The target was a DUF2171 domain-containing protein from Methylobacterium, or possibly one domain of it. Its binding site spanned several strands, the neighbouring loops and helices, and the C-terminal tail.

Target sequence: MSTEDIREHMPVIGSDDVHVGTVDHLEGQRIKMTKTDEDAGGKHHYLHIDSIASVADGRITLNRTAAQAKDEWATAD

The starting binder, an antibody Fv: VH: QVQLVQSGAEVKKPGSSVKVSCKASGYTKTLRNFNWVRQAPGQGLEWMGEIDPEDGDTYYNEKFKAKATITADKSTSTAYMELSSLRSEDTAVYYCARISEKTLSGFAYWGQGTTVTVSS VL: DIQMTQSPSSLSASVGDRVTITCRASQDISNGLNWYQQKPGKAPKLLIYYADKLASGVPSRFSGSGSGTDFTFTISSLQPEDIATYFCQQGYHLPYTFGGGTKVEIK

Predicted starting complex, target first:
Amino acid sequence: MSTEDIREHMPVIGSDDVHVGTVDHLEGQRIKMTKTDEDAGGKHHYLHIDSIASVADGRITLNRTAAQAKDEWATAD
Amino acid sequence: QVQLVQSGAEVKKPGSSVKVSCKASGYTKTLRNFNWVRQAPGQGLEWMGEIDPEDGDTYYNEKFKAKATITADKSTSTAYMELSSLRSEDTAVYYCARISEKTLSGFAYWGQGTTVTVSS
Amino acid sequence: DIQMTQSPSSLSASVGDRVTITCRASQDISNGLNWYQQKPGKAPKLLIYYADKLASGVPSRFSGSGSGTDFTFTISSLQPEDIATYFCQQGYHLPYTFGGGTKVEIK
């Protein structure tokens, strides 16, 4: 697990190379993504760090497709 | 060094409300969410909810959603929790806590606790 | 919600004894388990995070092991200052949940 390289503003990309979101903050074992991202619908979404395949080249690549990630992501109350 | 300092003990009557504060000081630039944890007398610990002080995002434990309102003031690095419609079973110590970047969800920093006593 | 079942609820041991406390999660939490020490009138203190990692400044007689659903906390040689209540806590999914605690006393 290479979470120490995660930075604010990093793009989050599905295993299919499709954009999912943009990092706001890593809180515990959850990646908080920005609400201003085009796909966010004005809400912060969260993905678990278990969904990370790699952190490299200024981006997070997930171990599932963008569609799968969006089926599982959560929002704040 | 990182410190979380909470407001003082409160004695309240049933049906009233109380607002507990938690002020962060010291090295806090990489720390984000405040968390609230309660401990009733002789009991274990229960996580109540969290707030991101940067944008006000909250997540509540469903058990406490109707009881607690969590807010934050980014400019003073202070989080608040208001408990409404107090009952005797709300008597507890209430802690604020924060996760360190290195602990991957372990609460590395704790306030000293605020005792709220609800009695008639 | 993820239920944490901690055992035993209390134990007595002699100075120098090996002490073992267990926690079971109601579902797979990978390594997302933490252990705390709490002395009367004090806030909990983080001892072990991410199942087996020692927090800064914590003596090496404390250790943790396990993954998935079954976790163990060990004090290799109990000292007088280790009298406290110990809690496990999963930090894998919200809401975070704690075990019921284990009160450790000296015989």

All structures and outcomes here were computed, not measured. H: and L: mark the binder's heavy and light chains, and unprefixed residues belong to the target. Numbering runs sequentially along each chain, not by an antibody scheme.

The first trial was L:Y96Q, and predicted binding worsened. The tyrosine in CDR-L3 had only grazed R30, and glutamine made no lasting contact, while H:I99 shifted from G28 to E27. The ring may have helped shape this part of the interface.

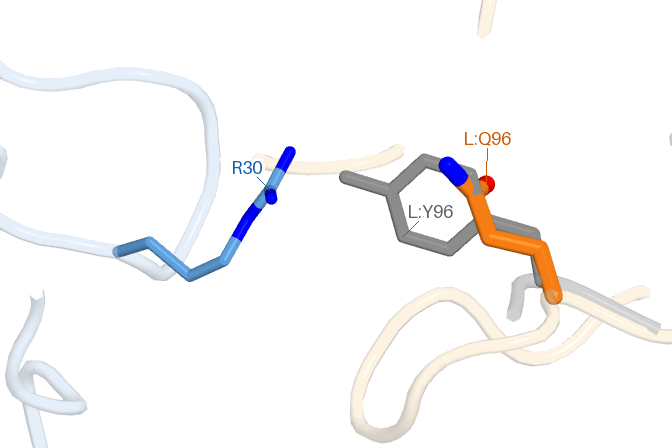
L:Y96Q beside R30, with the old side chain in gray, the new one in orange and the target in blue. Here and below, any dashes link polar atoms that lie close in one sampled model; the description keeps to bonds found in a majority of the models.

The effect of H:T103H/L:N31R on modelled binding was a gain, making this the running best. In CDR-H3, threonine had made no stable contact, whereas the larger histidine hydrogen-bonded to T3 and rested against T3 and E4. Position L:31 stayed clear of the target either way. The contacts pointed to histidine, though this trial could not separate the swaps.

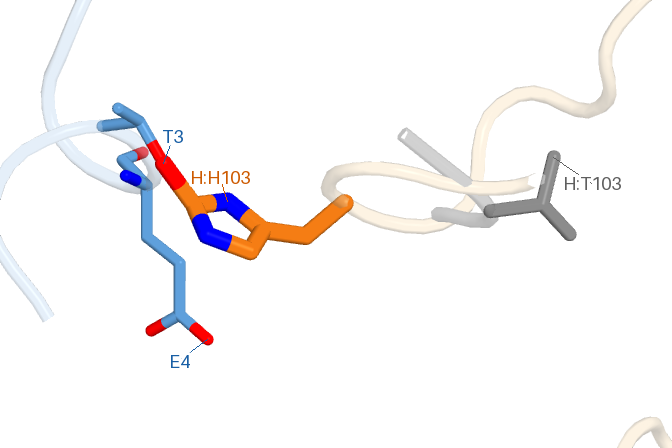
H:T103H with T3 and E4, the old binder overlaid on the new pose.

Under H:N33L/H:D55G, predicted binding was far worse. Leucine lay against E27 as asparagine had. Glycine in CDR-H2, however, gave up the aspartate's salt bridge to K32 and hydrogen bond to H44, and nearby H:D57 lost its hold on H44 and Y46. Removing the acid was a plausible cause, but leucine may have contributed.

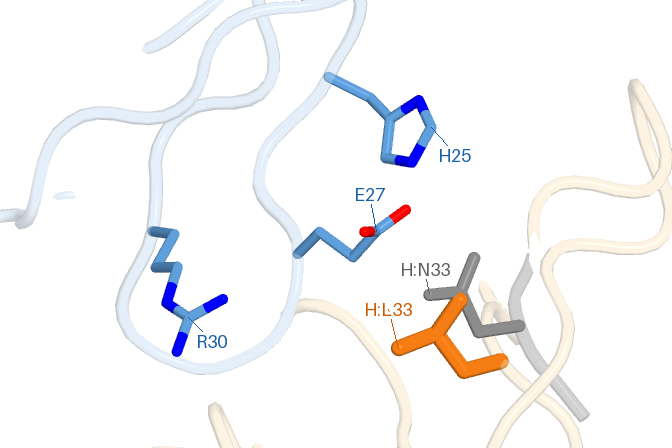
H:N33L with H25, E27 and R30.

Next came H:D55E, and binding dropped, per the model. Glutamate kept the charge and the bond to H44, but paired with K35 instead of K32. H:D57 again let go of H44 and Y46, suggesting that the extra length unsettled the loop in this setting.

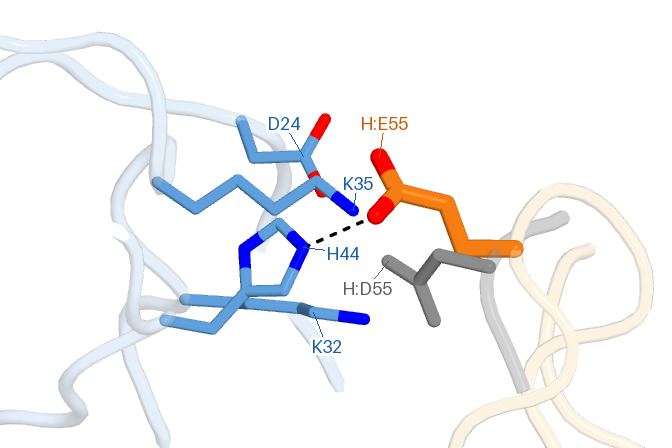
H:D55E with D24, K32, K35 and H44.

Binding with L:G32Y was predicted to worsen sharply. Where the CDR-L1 glycine had just brushed Q29, tyrosine pressed against Q29, H48, I49 and D50 and hydrogen-bonded to D50. Meanwhile H:H103 lost T3. The bulky ring may have won its contacts by nudging the target away from CDR-H3.

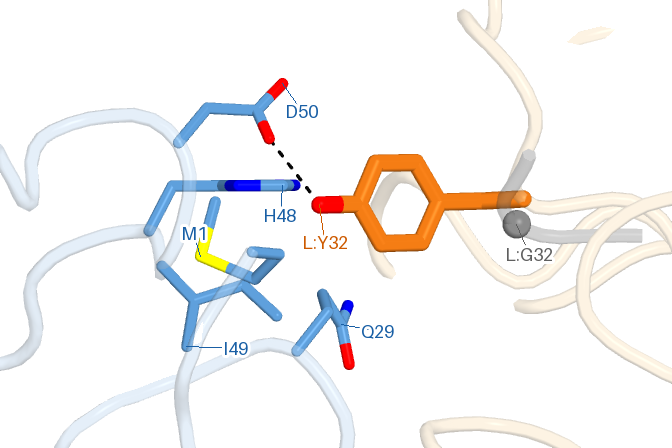
L:G32Y with M1, Q29, H48, I49 and D50.

For H:R32S, the computed effect on binding was an improvement, and it became the running best. The CDR-H1 arginine had formed a salt bridge with D24 and a hydrogen bond with H25, but sat near the positive K32. Serine only skimmed E27, yet backbone hydrogen bonds appeared between H:N33 and E27 and between H:H103 and G28. Shedding bulk and repulsion seemed to let the loops settle more closely.

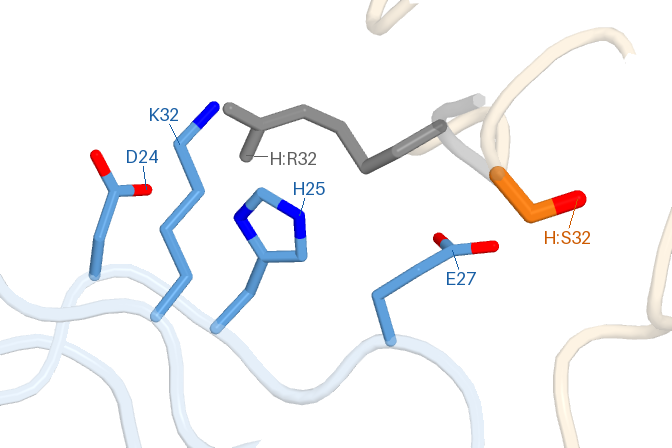
H:R32S with D24, H25, E27 and K32.

Under H:S32W/H:Y59F, modelled binding was worse. Tryptophan leaned on L26 and E27, and phenylalanine traded the tyrosine's faint touch on D77 for Y46, T75 and A76. But H:D57 lost its salt bridge to K32 and H:H103 lost T3. The added nonpolar contact apparently did not cover those losses, though neither swap could be blamed alone.

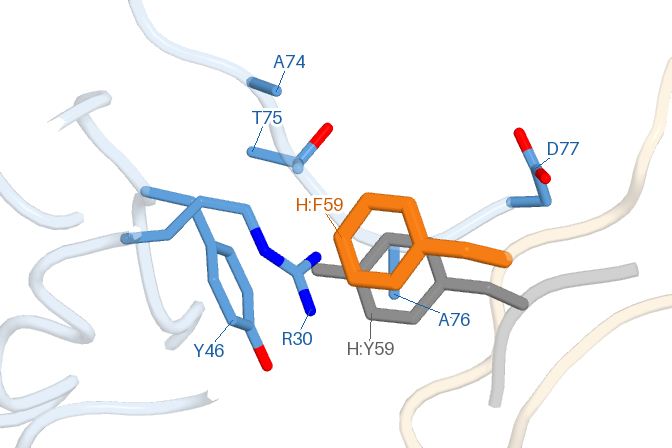
H:Y59F with R30, Y46, A74, T75, A76 and D77.

With H:T58P/L:G32D/L:Y92G, binding fell steeply, per the model, which could not place the binder reliably. H:T58 had made a backbone hydrogen bond with D77, and proline lacks an amide hydrogen to donate. Glycine removed the tyrosine that had gripped H48 and D50, and aspartate brought negative charge to the region facing D50. Any of these could have hurt.

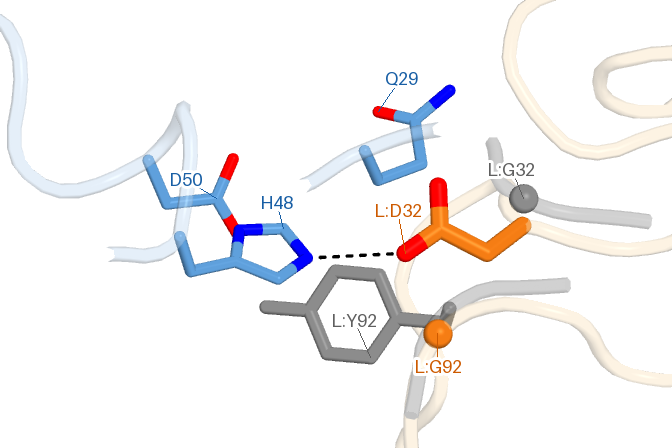
L:Y92G and L:G32D with Q29, H48 and D50.

Binding with H:D55E, now alongside H:S32, was predicted to be far worse. Glutamate again left K32 for K35, and this time its hydrogen bond to H44 went too. H:D57 also lost K32 and Y46, so conserving the charge had not conserved the surrounding network.

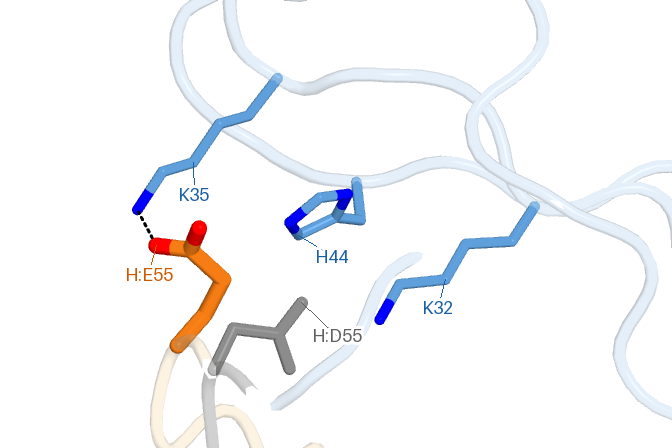
H:D55E with K32, K35 and H44.

The effect of H:Y59L on predicted binding was a large reduction. Leucine in CDR-H2 settled against Y46 and A76, where tyrosine had only grazed D77. Elsewhere H:H103 lost its bond to the G28 backbone and L:H93 left H48. These modest shifts did not readily explain so large a drop.

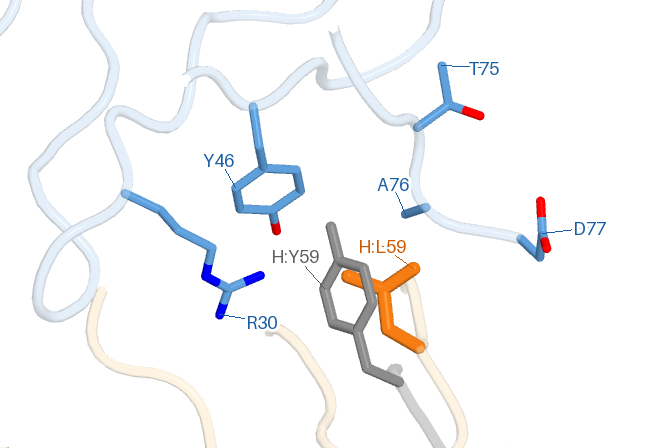
H:Y59L with R30, Y46, T75, A76 and D77.

Under H:D57G, computed binding was much worse. The aspartate had formed a salt bridge with K32, hydrogen-bonded to Y46 and rested on A76, while glycine hardly reached the tail. H:N33 picked up bonds to K32 and Y46, but H:D55 lost its bonds to K32 and H44. This acid appeared to help position the whole loop.

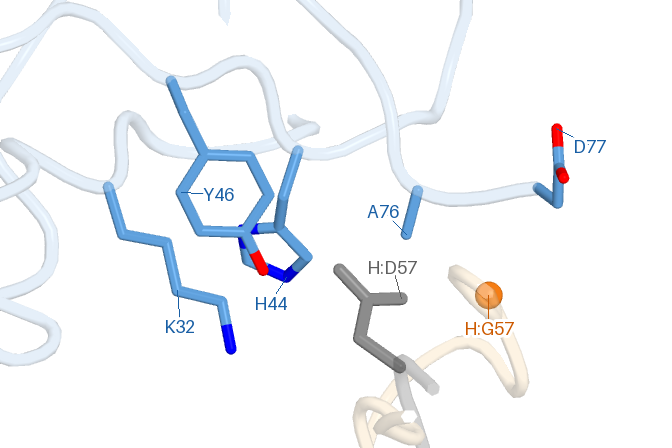
H:D57G with K32, H44, Y46, A76 and D77.

The next trial reverted H:H103T, and binding dropped, per the model. Histidine had hydrogen-bonded to T3 and the G28 backbone and nestled against L26 and I49. Threonine kept none of this, and H:L104 stopped resting on Q29. This isolated the histidine's contribution, which probably came from combining reach with hydrogen bonding.

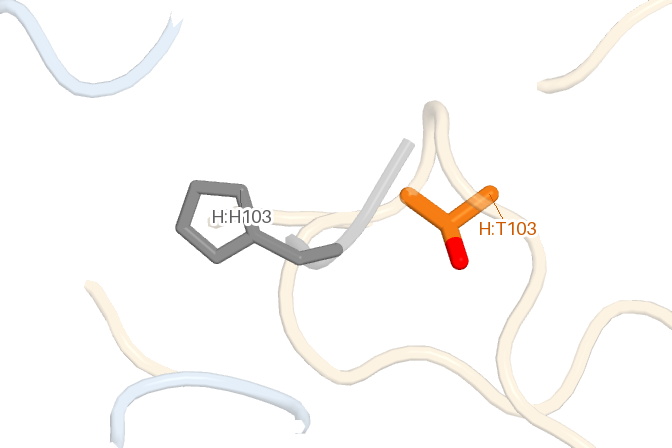
H:H103T, the old binder overlaid on the new pose, with no target residue near enough to draw.

Binding with H:E50D was predicted to worsen greatly. The CDR-H2 glutamate had formed a salt bridge with R30, despite lying near the negative E27. Aspartate, one carbon shorter, scarcely reached R30, and light-chain contacts with H48 and D50 also thinned. Length seemed to matter as much as charge.

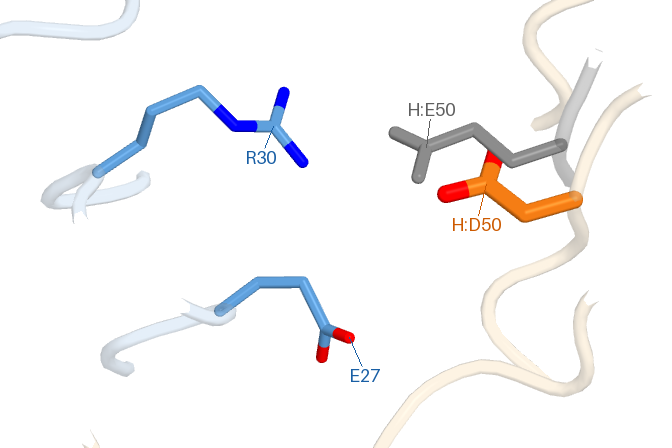
H:E50D with E27 and R30.

For H:N33R, the modelled effect on binding was a large loss. Asparagine had sat against E27 with a backbone hydrogen bond. Arginine formed salt bridges with E8 and D24 and a hydrogen bond with H25, but in a different binding pose. The long, charged side chain probably did not fit the original arrangement.

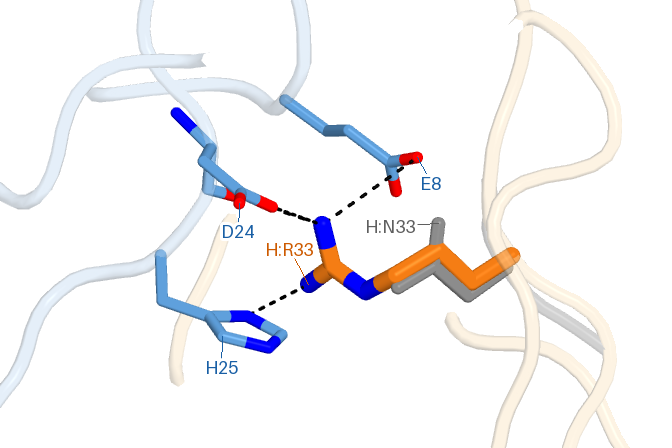
H:N33R with E8, D24 and H25, the old binder overlaid on the new pose.

Under H:T30A/H:S32R/H:H103T, predicted binding was worse. Position H:30 had no lasting contact before or after. Arginine regained D24 but also its uneasy proximity to K32, and threonine forfeited the histidine's contacts. The result agreed with the earlier single swaps at H:32 and H:103.

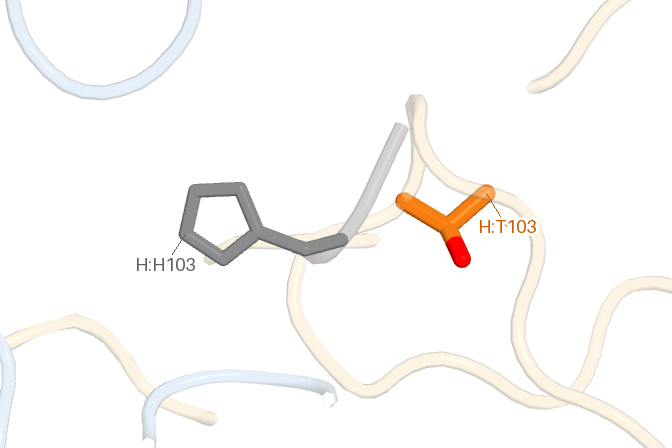
H:H103T, the old binder overlaid on the new pose, with no target residue within drawing range.

With H:D55E/H:Y59L/L:Y96F, binding rose, per the model, giving a new running best. Glutamate paired with K35 instead of K32, leucine lay against Y46, A74 and A76, and phenylalanine rested on R30, to which tyrosine had been hydrogen-bonded. H:N33 took over the bond to Y46 from H:D57, and H:I99 met E27 and G28.

Both heavy-chain swaps had lowered predicted binding on their own, so their value depended on context. Phenylalanine may have allowed a repacking that suited them, but it was never tried alone.

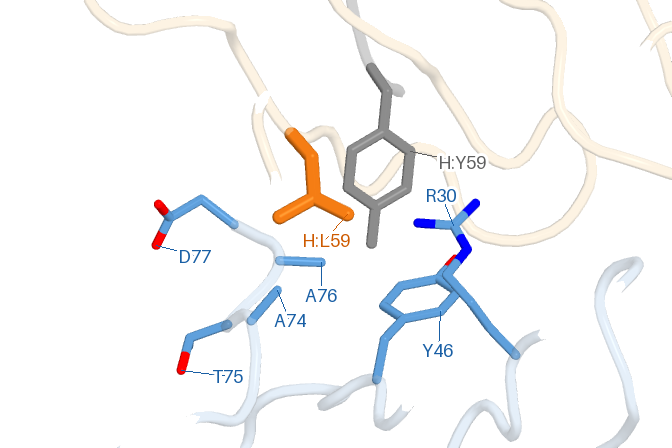
H:Y59L with R30, Y46, A74, T75, A76 and D77.

Binding with L:S30K/L:Y50D/L:G91V was predicted to worsen. Lysine lost the serine's hydrogen bond to D50 and came near the positive R64. Aspartate in CDR-L2 kept Q29 but gave up the tyrosine's contact with I49 and bond to D50. Valine, like glycine, only brushed H48, and H:H103 lost T3. A looser hold on D50 was a likely cause, though the swaps were not separated.

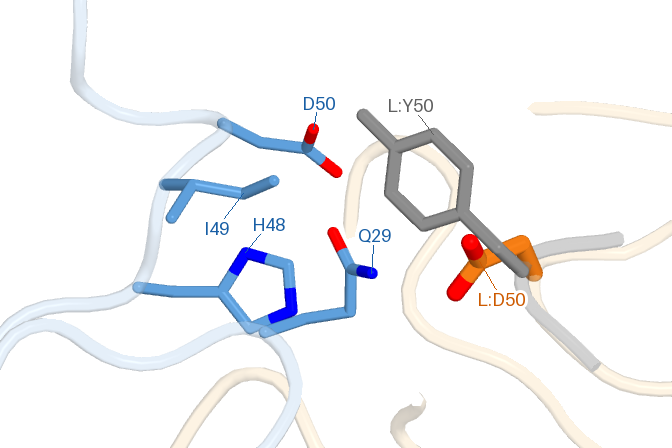
L:Y50D with Q29, H48, I49 and D50.

The best design overall carried H:R32S/H:D55E/H:Y59L/H:T103H/L:N31R/L:Y96F. It had a confidently modelled interface and far better predicted binding than the start.

Final sequence: VH: QVQLVQSGAEVKKPGSSVKVSCKASGYTKTLSNFNWVRQAPGQGLEWMGEIDPEEGDTLYNEKFKAKATITADKSTSTAYMELSSLRSEDTAVYYCARISEKHLSGFAYWGQGTTVTVSS VL: DIQMTQSPSSLSASVGDRVTITCRASQDISRGLNWYQQKPGKAPKLLIYYADKLASGVPSRFSGSGSGTDFTFTISSLQPEDIATYFCQQGYHLPFTFGGGTKVEIK

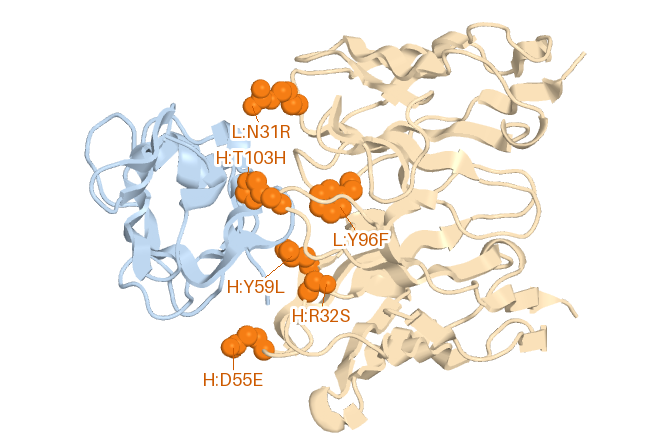
The final complex, with the target in pale blue, the binder in pale orange and side chains that differ from the start as orange spheres.

For this target, the predictions favored an acidic CDR-H2 facing R30, K32 and K35. That meant a glutamate at H:50 long enough to reach R30, with H:D52 and H:D57 on K32, while the H:T58 backbone held D77. They also favored histidine at H:103 to reach T3, small residues at H:32 and L:32, and asparagine at H:33 beside E27 and Y46. In the best model, L:S30 and L:Y50 supplied hydroxyls for D50, L:Y92 covered H48, and an aromatic ring at L:96 met R30.

Glutamate at H:55 and leucine at H:59 were favored only together with L:F96, and without that set the original aspartate and tyrosine fared better. The predictions argued against shortening or removing the CDR-H2 acids, placing arginine at H:32 or H:33, and adding bulk that gained local contacts while pulling H:H103 off T3.